Varying a minibinder against the copper chaperone PCu(A)C

An arginine stood out on the last strand of the bacterial copper chaperone PCu(A)C. Its side chain offered a binder two kinds of surface, a hydrocarbon stalk to lean against and a positive tip to pair with. Near it lay a sheet of small and hydrophobic residues bordered by lysines, and this was the site covered by a 94-residue helical minibinder. All the structures and outcomes described here were computed, and none was measured at the bench.

Target sequence: MPVLFRSLAAGAALVLASVTAFAAGDHDHAHDHKPLHGGVVTEVRDVDYELVVQPAMAQLYLRDHGEQVNVSNSTAKLTLLTGSQKQEVQLTPAADGSRLEGSGTFAATKDTKAVVQVEREGNVTGVRFVLP

Starting binder: MSKEFEELLDEFYEKLQKMSPEQVDKARNDLIEFLEKNGIDKELINFAKKVKEESKKSDSGGPILILVIMLIVDKDPENTEDVMIEFLKLMRNQ

This is the structural model for those sequences.
């Protein structure tokens, strides 16, 4: 009897587009706001919001005093405006609760303005970003 | 952008989260009227009007209004930031 054994080589996923980490600037007030995922960070009421926008995916990470917040019960809506062109993207939890994310086609530039509305713990928080 | 502008804008964004769609629409129209009365460049006013028409197709009117304010000031800060500070102060008092 021939025994067939199939080897399945899993292709390595190429992760690209590492956007240069951008420090929060020289004017620290209270917290280290350095990006951990190559995005841009805005602090609101002691929570750091890191937005990562890649060509096919947008991701939002939350950290409370430097510790990752579990977002399994949260949602967000991302709104982008470049010139007069707007995009709206629903961000929903990743399976491990580490981030909110949504698929799309994104061509963000230095002049793109971004805001999110985050629904978490019964509250809605608006967060503003300027993309690099 | 000045710290005063940033703080007023964040305060306004918090208020917008609690506004009805009708109140947001009024605030958007009030912004356009205020810019017209204060002699803001016609191209910037036309930009705000164009984005207003595009936003009728979505329920993100509040977020879009914040983005319009940010883009106007970013594009011409010397001629728009003080006018926008005055607008945001009026919104605080409503």
């Amino acid at each position: 009897m021939p025994v067939l054994f199939r080897s399945l080589a899993a292709g390595a996923a190429l992760v690209l587009a590492s956007v240069t980490a951008f420090a929060a600037g020289d004017h620290d007030h209270a917290h280290d706001h350095k990006p951990l995922h190559g995005g841009v960070v805005t602090e609101v009421r002691d929570v750091d919001y890191e937005l990562v926008v890649q060509p096919a995916m947008a991701q939002l990470y939350l950290r409370d005093h430097g510790e990752q917040v579990n977002v399994s019960n949260s949602t967000a809506k991302l709104t982008l405006l470049t010139g007069s062109q707007k995009q709206e993207v629903q961000l929903t939890p990743a399976a491990d609760g580490s981030r909110l994310e949504g698929s799309g086609t994104f061509a963000a530039t230095k002049d793109t303005k971004a805001v999110v509305q985050v629904e978490r713990e019964g509250n809605v928080t608006g967060v503003r970003f300027v993309l690099p | 952008m000045s710290k005063e502008f940033e703080e007023l804008l964040d305060e306004f964004y918090e208020k917008l989260q609690k506004m009805s769609p009708e109140q947001v629409d009024k605030a958007r129209n009030d912004l356009i009227e205020f810019l017209e009365k204060n002699g803001i460049d016609k191209e910037l006013i036309n930009f705000a009007k164009k984005v207003k028409e595009e936003s009728k197709k979505s329920d993100s009117g509040g977020p879009i209004l914040i983005l319009v304010i940010m883009l106007i000031v970013d594009k011409d800060p010397e001629n728009t930031e003080d006018v926008m500070i005055e607008f945001l102060k009026l919104m605080r008092n409503q």

The binder's helix 1 met that arginine, target Arg128, with Glu6, Leu9 and Asp10. Helix 4 lay across the target's sheet, and helix 3 reached the target loop at Gly83 and Ser84. Each mutant was built from the best binder so far, the incumbent, and its edits were carried forward only if it ranked higher.

The first mutant, F47L, replaced a helix 3 phenylalanine that rested on target Gly83 and Ser84. It ranked higher and became the incumbent. Leu47 touched only Ser84, while binder Val51 gained contact with target Leu81. The smaller side chain may have let the helix settle more comfortably against the loop.

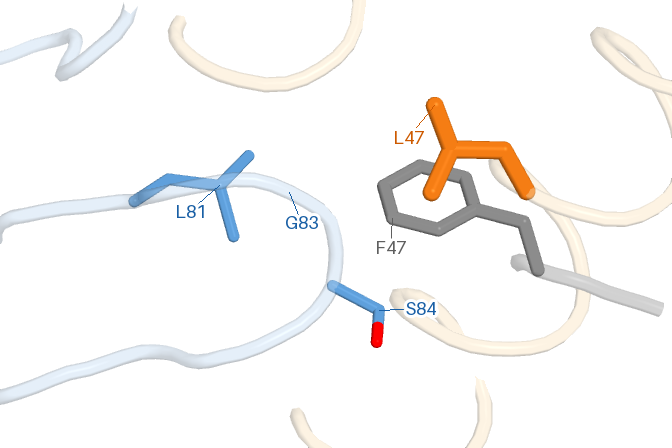
F47L beside target Leu81, Gly83 and Ser84, with the old side chain gray, the new one orange and target residues blue. Each close-up shows one of several predicted models, with close polar atoms joined by dashes; only those that persist from model to model count as bonds in the text.

L9I+I66M changed a helix 1 leucine lying against target Arg128 and a helix 4 isoleucine that grazed target Val115 and Arg128. Predicted affinity was lower. Met66 made fuller contact with both, but Ile9 hardly reached the arginine, and binder Glu6 and Tyr13 lost backbone hydrogen bonds. Helix 1 seemed to have loosened, though either edit could have been responsible.

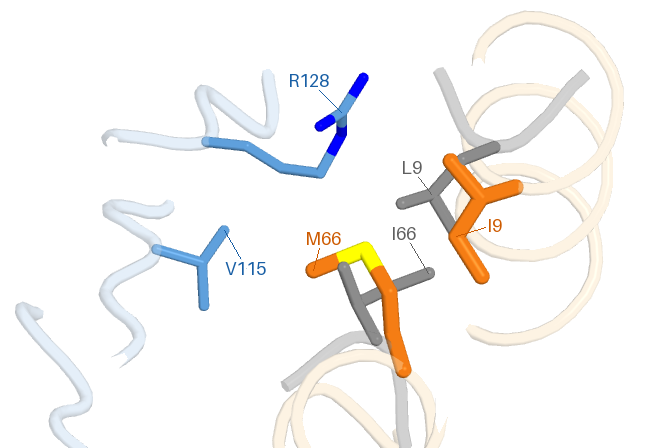
L9I+I66M with target Val115 and Arg128.

Q17M exchanged a helix 1 glutamine that hydrogen-bonded to target Gln117. Computed binding stayed about level, so the incumbent remained. Met17 lay against target Thr125 and Gly126, and this nonpolar contact perhaps made up for the missing bond.

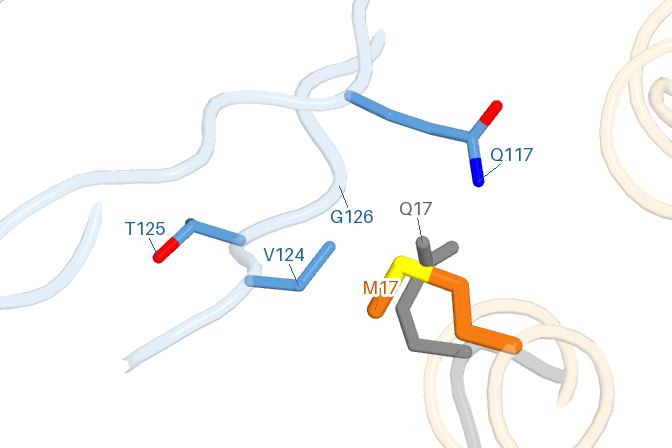
Q17M with target Gln117, Val124, Thr125 and Gly126.

On helix 4, L71T replaced a leucine touching target Leu81, Gly83 and Lys113. The edit was predicted to strengthen binding and was kept. Thr71 only skimmed those residues, while binder Lys50 gained a hydrogen bond to target Ser84 and binder Leu47 lost contact with that serine. Less bulk here plausibly allowed a better fit around the loop.

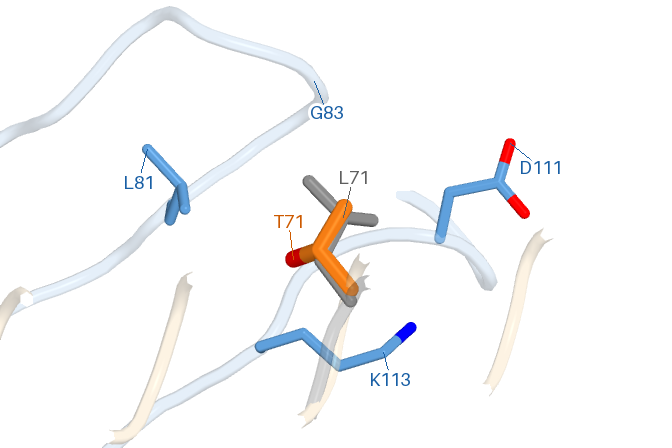
L71T with target Leu81, Gly83, Asp111 and Lys113.

I64N put an amide in place of a helix 4 isoleucine that leaned on target Lys86. The ranking hardly moved. Asn64 made only glancing contact with target Thr79 and Lys86, and the binder's nearby loop traded hydrogen bonds to target Lys77 and Glu88 for one to target Gln117. The isoleucine's contact appeared dispensable.

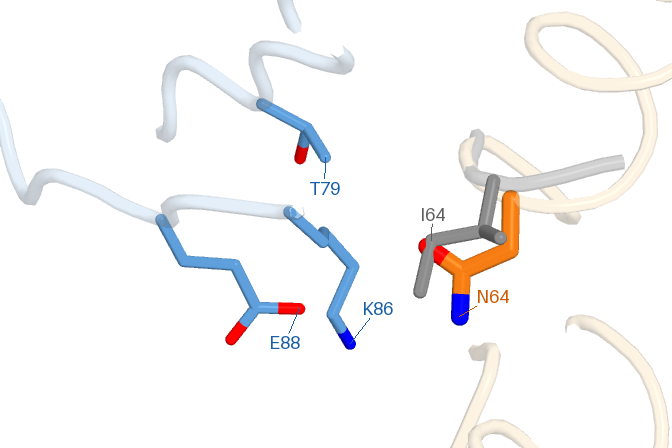
I64N with target Thr79, Lys86 and Glu88.

L9W swapped the binder leucine beside target Arg128 for tryptophan. Computed binding went down sharply. Trp9 still lay on the arginine, but binder Tyr13 lost its hold on target Val127 and the Val116 backbone, and binder Gln17 its bond to target Gln117. The large ring probably disturbed the seating of helix 1.

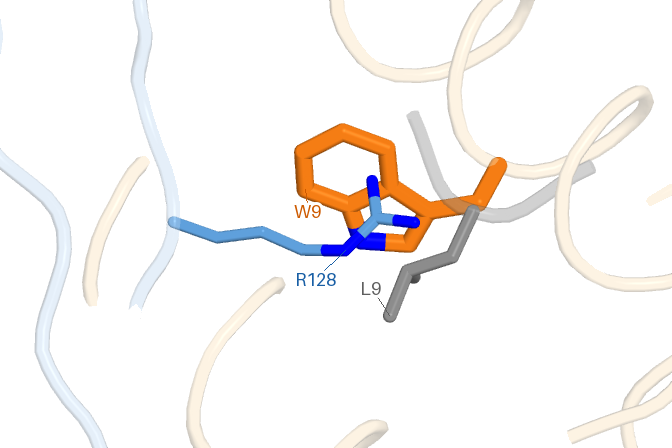
L9W next to target Arg128.

D74S altered a helix 4 aspartate that formed a salt bridge with target Lys113 while sitting near the like charge of target Asp111. Predicted affinity was essentially unchanged. Ser74 hydrogen-bonded to the lysine, and binder Gln17 lost its bond to target Gln117. Giving up an attraction and a repulsion together may have come out even.

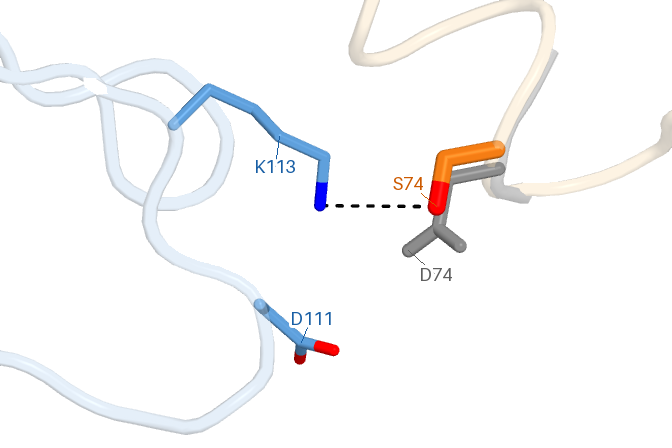
D74S with target Asp111 and Lys113.

L9R placed an arginine where the binder's leucine rested on target Arg128. This mutant ranked far lower. Two positive charges now sat close together, binder Glu6 lost its salt bridge to Arg128, and binder Tyr13 came away from target Val115 and Val116. Charge repulsion was the likely cause.

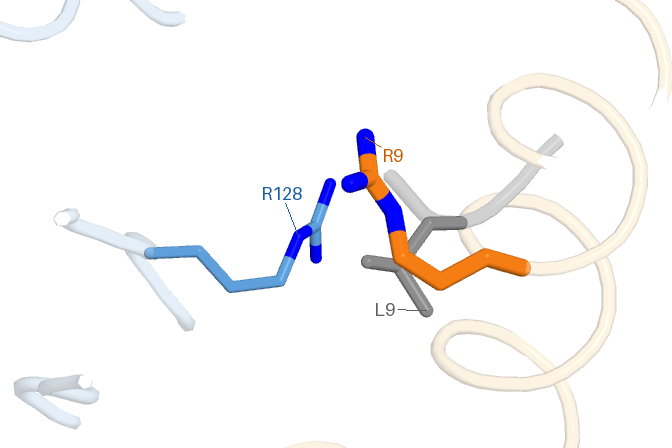
L9R next to target Arg128.

S55W enlarged a helix 3 serine that only brushed target Lys86. It was predicted to weaken binding. Trp55 found no lasting partner, and the hydrogen bond from binder Lys50 to target Ser84 disappeared. The ring may have unsettled the helix while adding nothing to the interface.

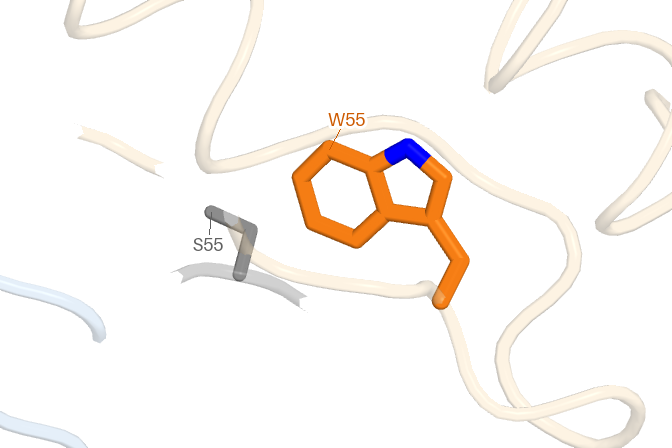
S55W, with the old binder laid onto the new pose and no target residue close enough to draw.

L67I changed a helix 4 leucine nestled among target Thr79, Leu80, Leu81, Lys113, Ala114 and Val115. Predicted affinity was much lower. Ile67 kept most of these neighbors but no longer reached Leu80 or Ala114. Isoleucine has the same atoms as leucine but branches nearer the backbone, which suggests that this patch demanded a particular shape as well as hydrophobicity.

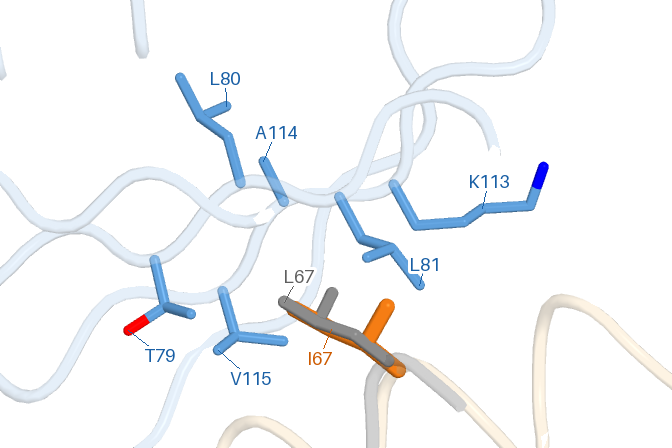
L67I among target Thr79, Leu80, Leu81, Lys113, Ala114 and Val115.

N46E added a negative charge at a helix 3 asparagine with no stable contact on the target. The mutant ranked about the same. Glu46 had no partner either, presumably why the charge mattered so little.

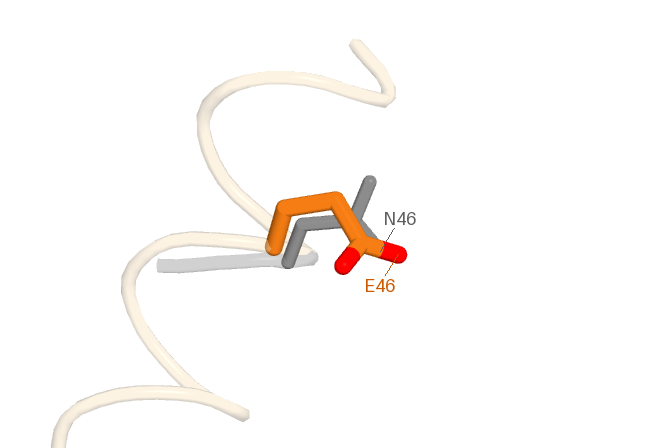
N46E, with no target residue close enough to draw.

M70Q replaced a helix 4 methionine that spanned target Lys113 and Arg128. Computed binding held roughly steady. Gln70 kept only the lysine contact, and binder Ser60 lost its hydrogen bond to target Lys77. Glutamine's similar length and flexibility may have made it an adequate stand-in.

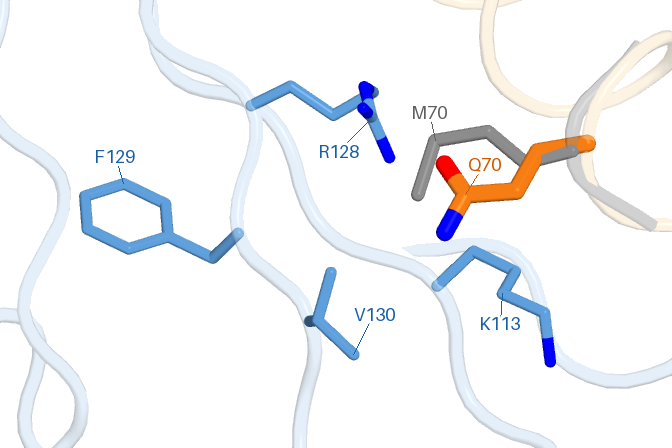
M70Q with target Lys113, Arg128, Phe129 and Val130.

D74Q returned to the binder aspartate paired with target Lys113 near Asp111. The edit was predicted to destabilize the complex greatly. Gln74 touched and hydrogen-bonded to the lysine, while binder Gln17 lost its bond to target Gln117. Serine had given up that bond and the salt bridge at no real cost, so the contacts did not explain the drop. Glutamine's extra length was one possibility.

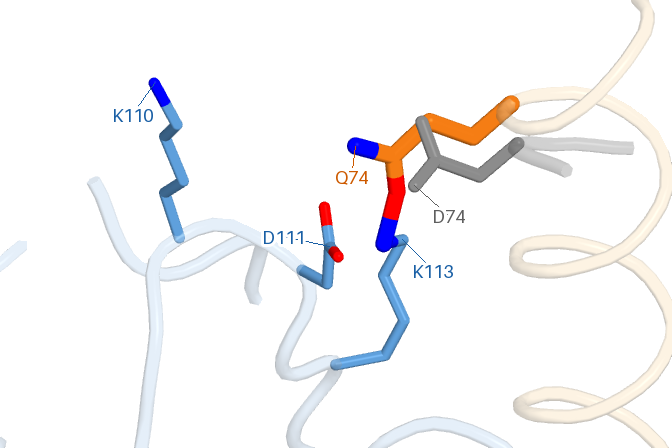
D74Q with target Lys110, Asp111 and Lys113.

E6K+L9V altered two binder partners of target Arg128, the glutamate that held it by a salt bridge and a backbone hydrogen bond, and the leucine alongside it. Computed binding went down. Both new residues scarcely met the arginine. A reversed charge and a shortened side chain could each have contributed, and this mutant could not separate them.

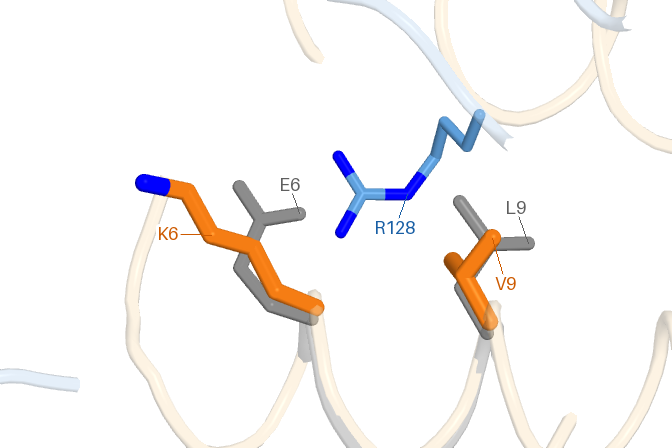
E6K+L9V at target Arg128, with the old binder laid onto the new pose.

I66S+L67V shrank adjacent helix 4 residues, the isoleucine then touching target Arg128 and the leucine set between target Leu81 and Val115. The mutant ranked far lower. No reliable placement on the target emerged, so there were no new contacts to read. Loss of hydrophobic bulk was a plausible cause, consistent with L67I, although neither edit was tested alone.

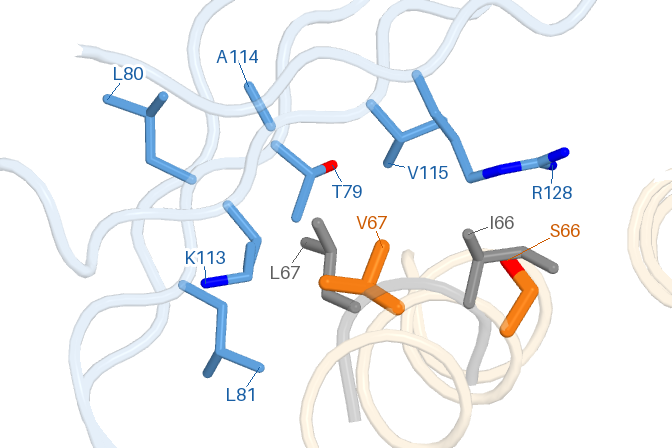
I66S+L67V with target residues including Leu81, Lys113, Val115 and Arg128.

E6D+V51H shortened the binder glutamate paired with target Arg128 and replaced a helix 3 valine touching target Leu81 and Ser84. Predicted affinity showed little change. Asp6 preserved both of the glutamate's interactions, suggesting that either acid could serve. His51 exchanged nonpolar contact for a hydrogen bond to the Ser84 backbone, and binder Glu54 gained a salt bridge to target Lys86.

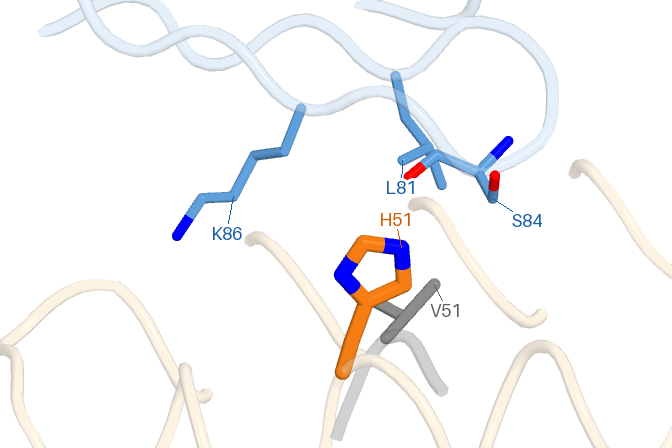
The V51H edit with target Leu81, Ser84 and Lys86.

L9Q substituted glutamine for the binder leucine against target Arg128. It was predicted to stabilize the complex, and joined F47L and L71T in the incumbent. Gln9 still lay along the arginine, while binder Pro63 and Ile64 picked up contact with target Thr79 and binder Ser58 lost its bond to target Glu88. A slender, neutral, polar side chain may have suited this charged neighborhood, avoiding both tryptophan's bulk and arginine's repulsion.

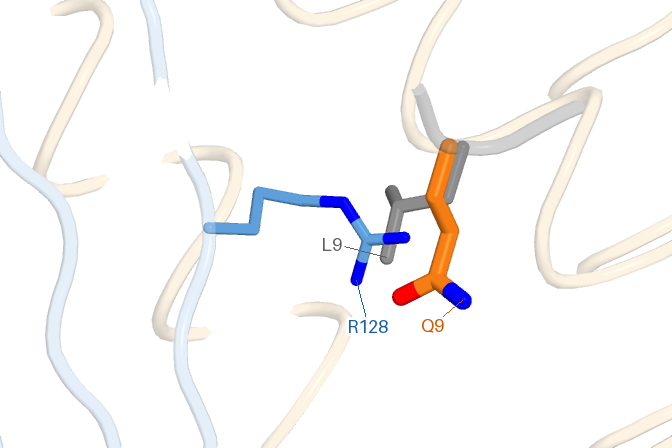
L9Q next to target Arg128.

M70L put leucine in place of the binder methionine bridging target Lys113 and Arg128. Computed binding went down steeply. Leu70 touched both, yet Arg128 lost its packing with binder Gln9 and Tyr13 and its backbone hydrogen bond with binder Glu6. Since glutamine had been tolerated on the previous incumbent, leucine's shorter, branched shape may have upset the fit around the arginine.

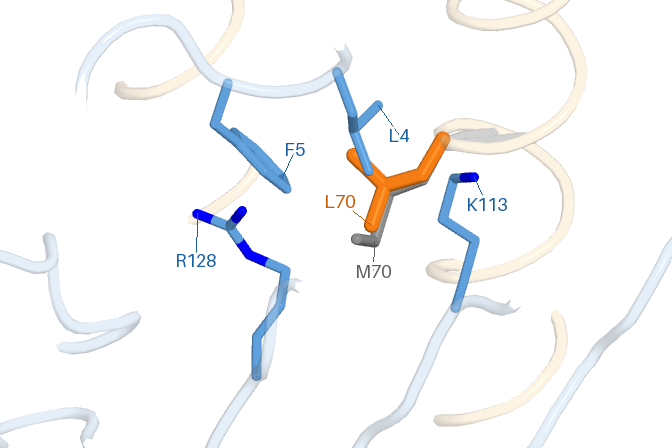
M70L with target Leu4, Phe5, Lys113 and Arg128, the old binder laid onto the new pose.

Y13M+R28F changed a helix 1 tyrosine, which covered target Val115 and Gly126 through Arg128 and hydrogen-bonded to the Val116 backbone, along with a helix 2 arginine that had no steady target partner. Predicted affinity was higher, and both edits were kept. Met13 covered the same residues without the hydrogen bond, and binder Gln17 switched from target Gln117 to the backbone of target Val124 and Gly126. Phe28 stayed off the interface. A flexible methionine might have eased helix 1 against the strand, but an effect of Phe28 within the binder could not be excluded.

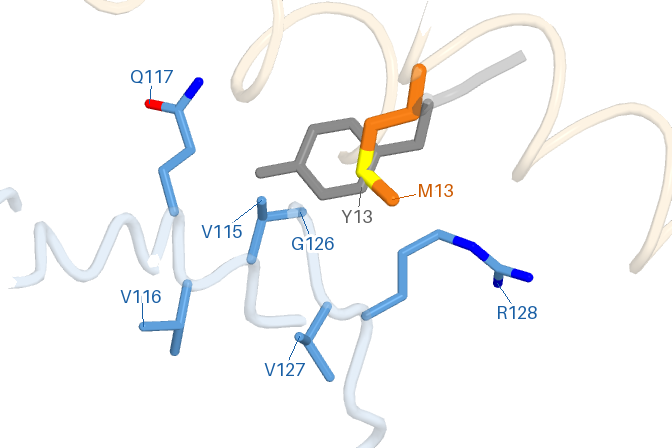
The Y13M edit with target Val115, Val116, Gln117, Gly126, Val127 and Arg128.

That mutant was the best overall. It carried L9Q+Y13M+R28F+F47L+L71T, ranked far higher than the starting binder, and had a confidently predicted interface.

Final binder: MSKEFEELQDEFMEKLQKMSPEQVDKAFNDLIEFLEKNGIDKELINLAKKVKEESKKSDSGGPILILVIMTIVDKDPENTEDVMIEFLKLMRNQ

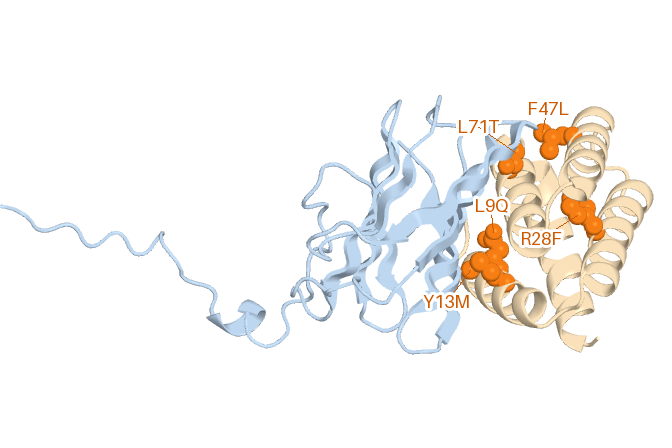
The final complex, with the target pale blue, the binder pale orange and side chains that differ from the start as orange spheres.

Taken together, the predictions favored a binder that surrounded target Arg128 without crowding it. On helix 1, that meant acids at positions 6 and 10 and a slim, neutral side chain at 9, where glutamine ranked best and tryptophan and arginine ranked very poorly. Farther along, the best binder laid Met13 over target Val115 and Gly126 through Arg128, paired Glu14 with target Arg45, and used Gln17 to hydrogen-bond to the target's backbone.

On helix 4, the predictions favored leucine at 67, fitted into the patch around target Leu81, Ala114 and Val115, and a long, flexible methionine or glutamine at 70. Position 74 did best with a short aspartate or serine facing target Lys113. Toward the target's Gly83 and Ser84 loop, smaller binder residues were preferred, leucine at 47 and threonine at 71, and tryptophan at 55 was unfavorable. The least obvious things to avoid were modest-looking swaps along helix 4, since isoleucine at 67, leucine at 70 and glutamine at 74 each carried a large cost in predicted affinity.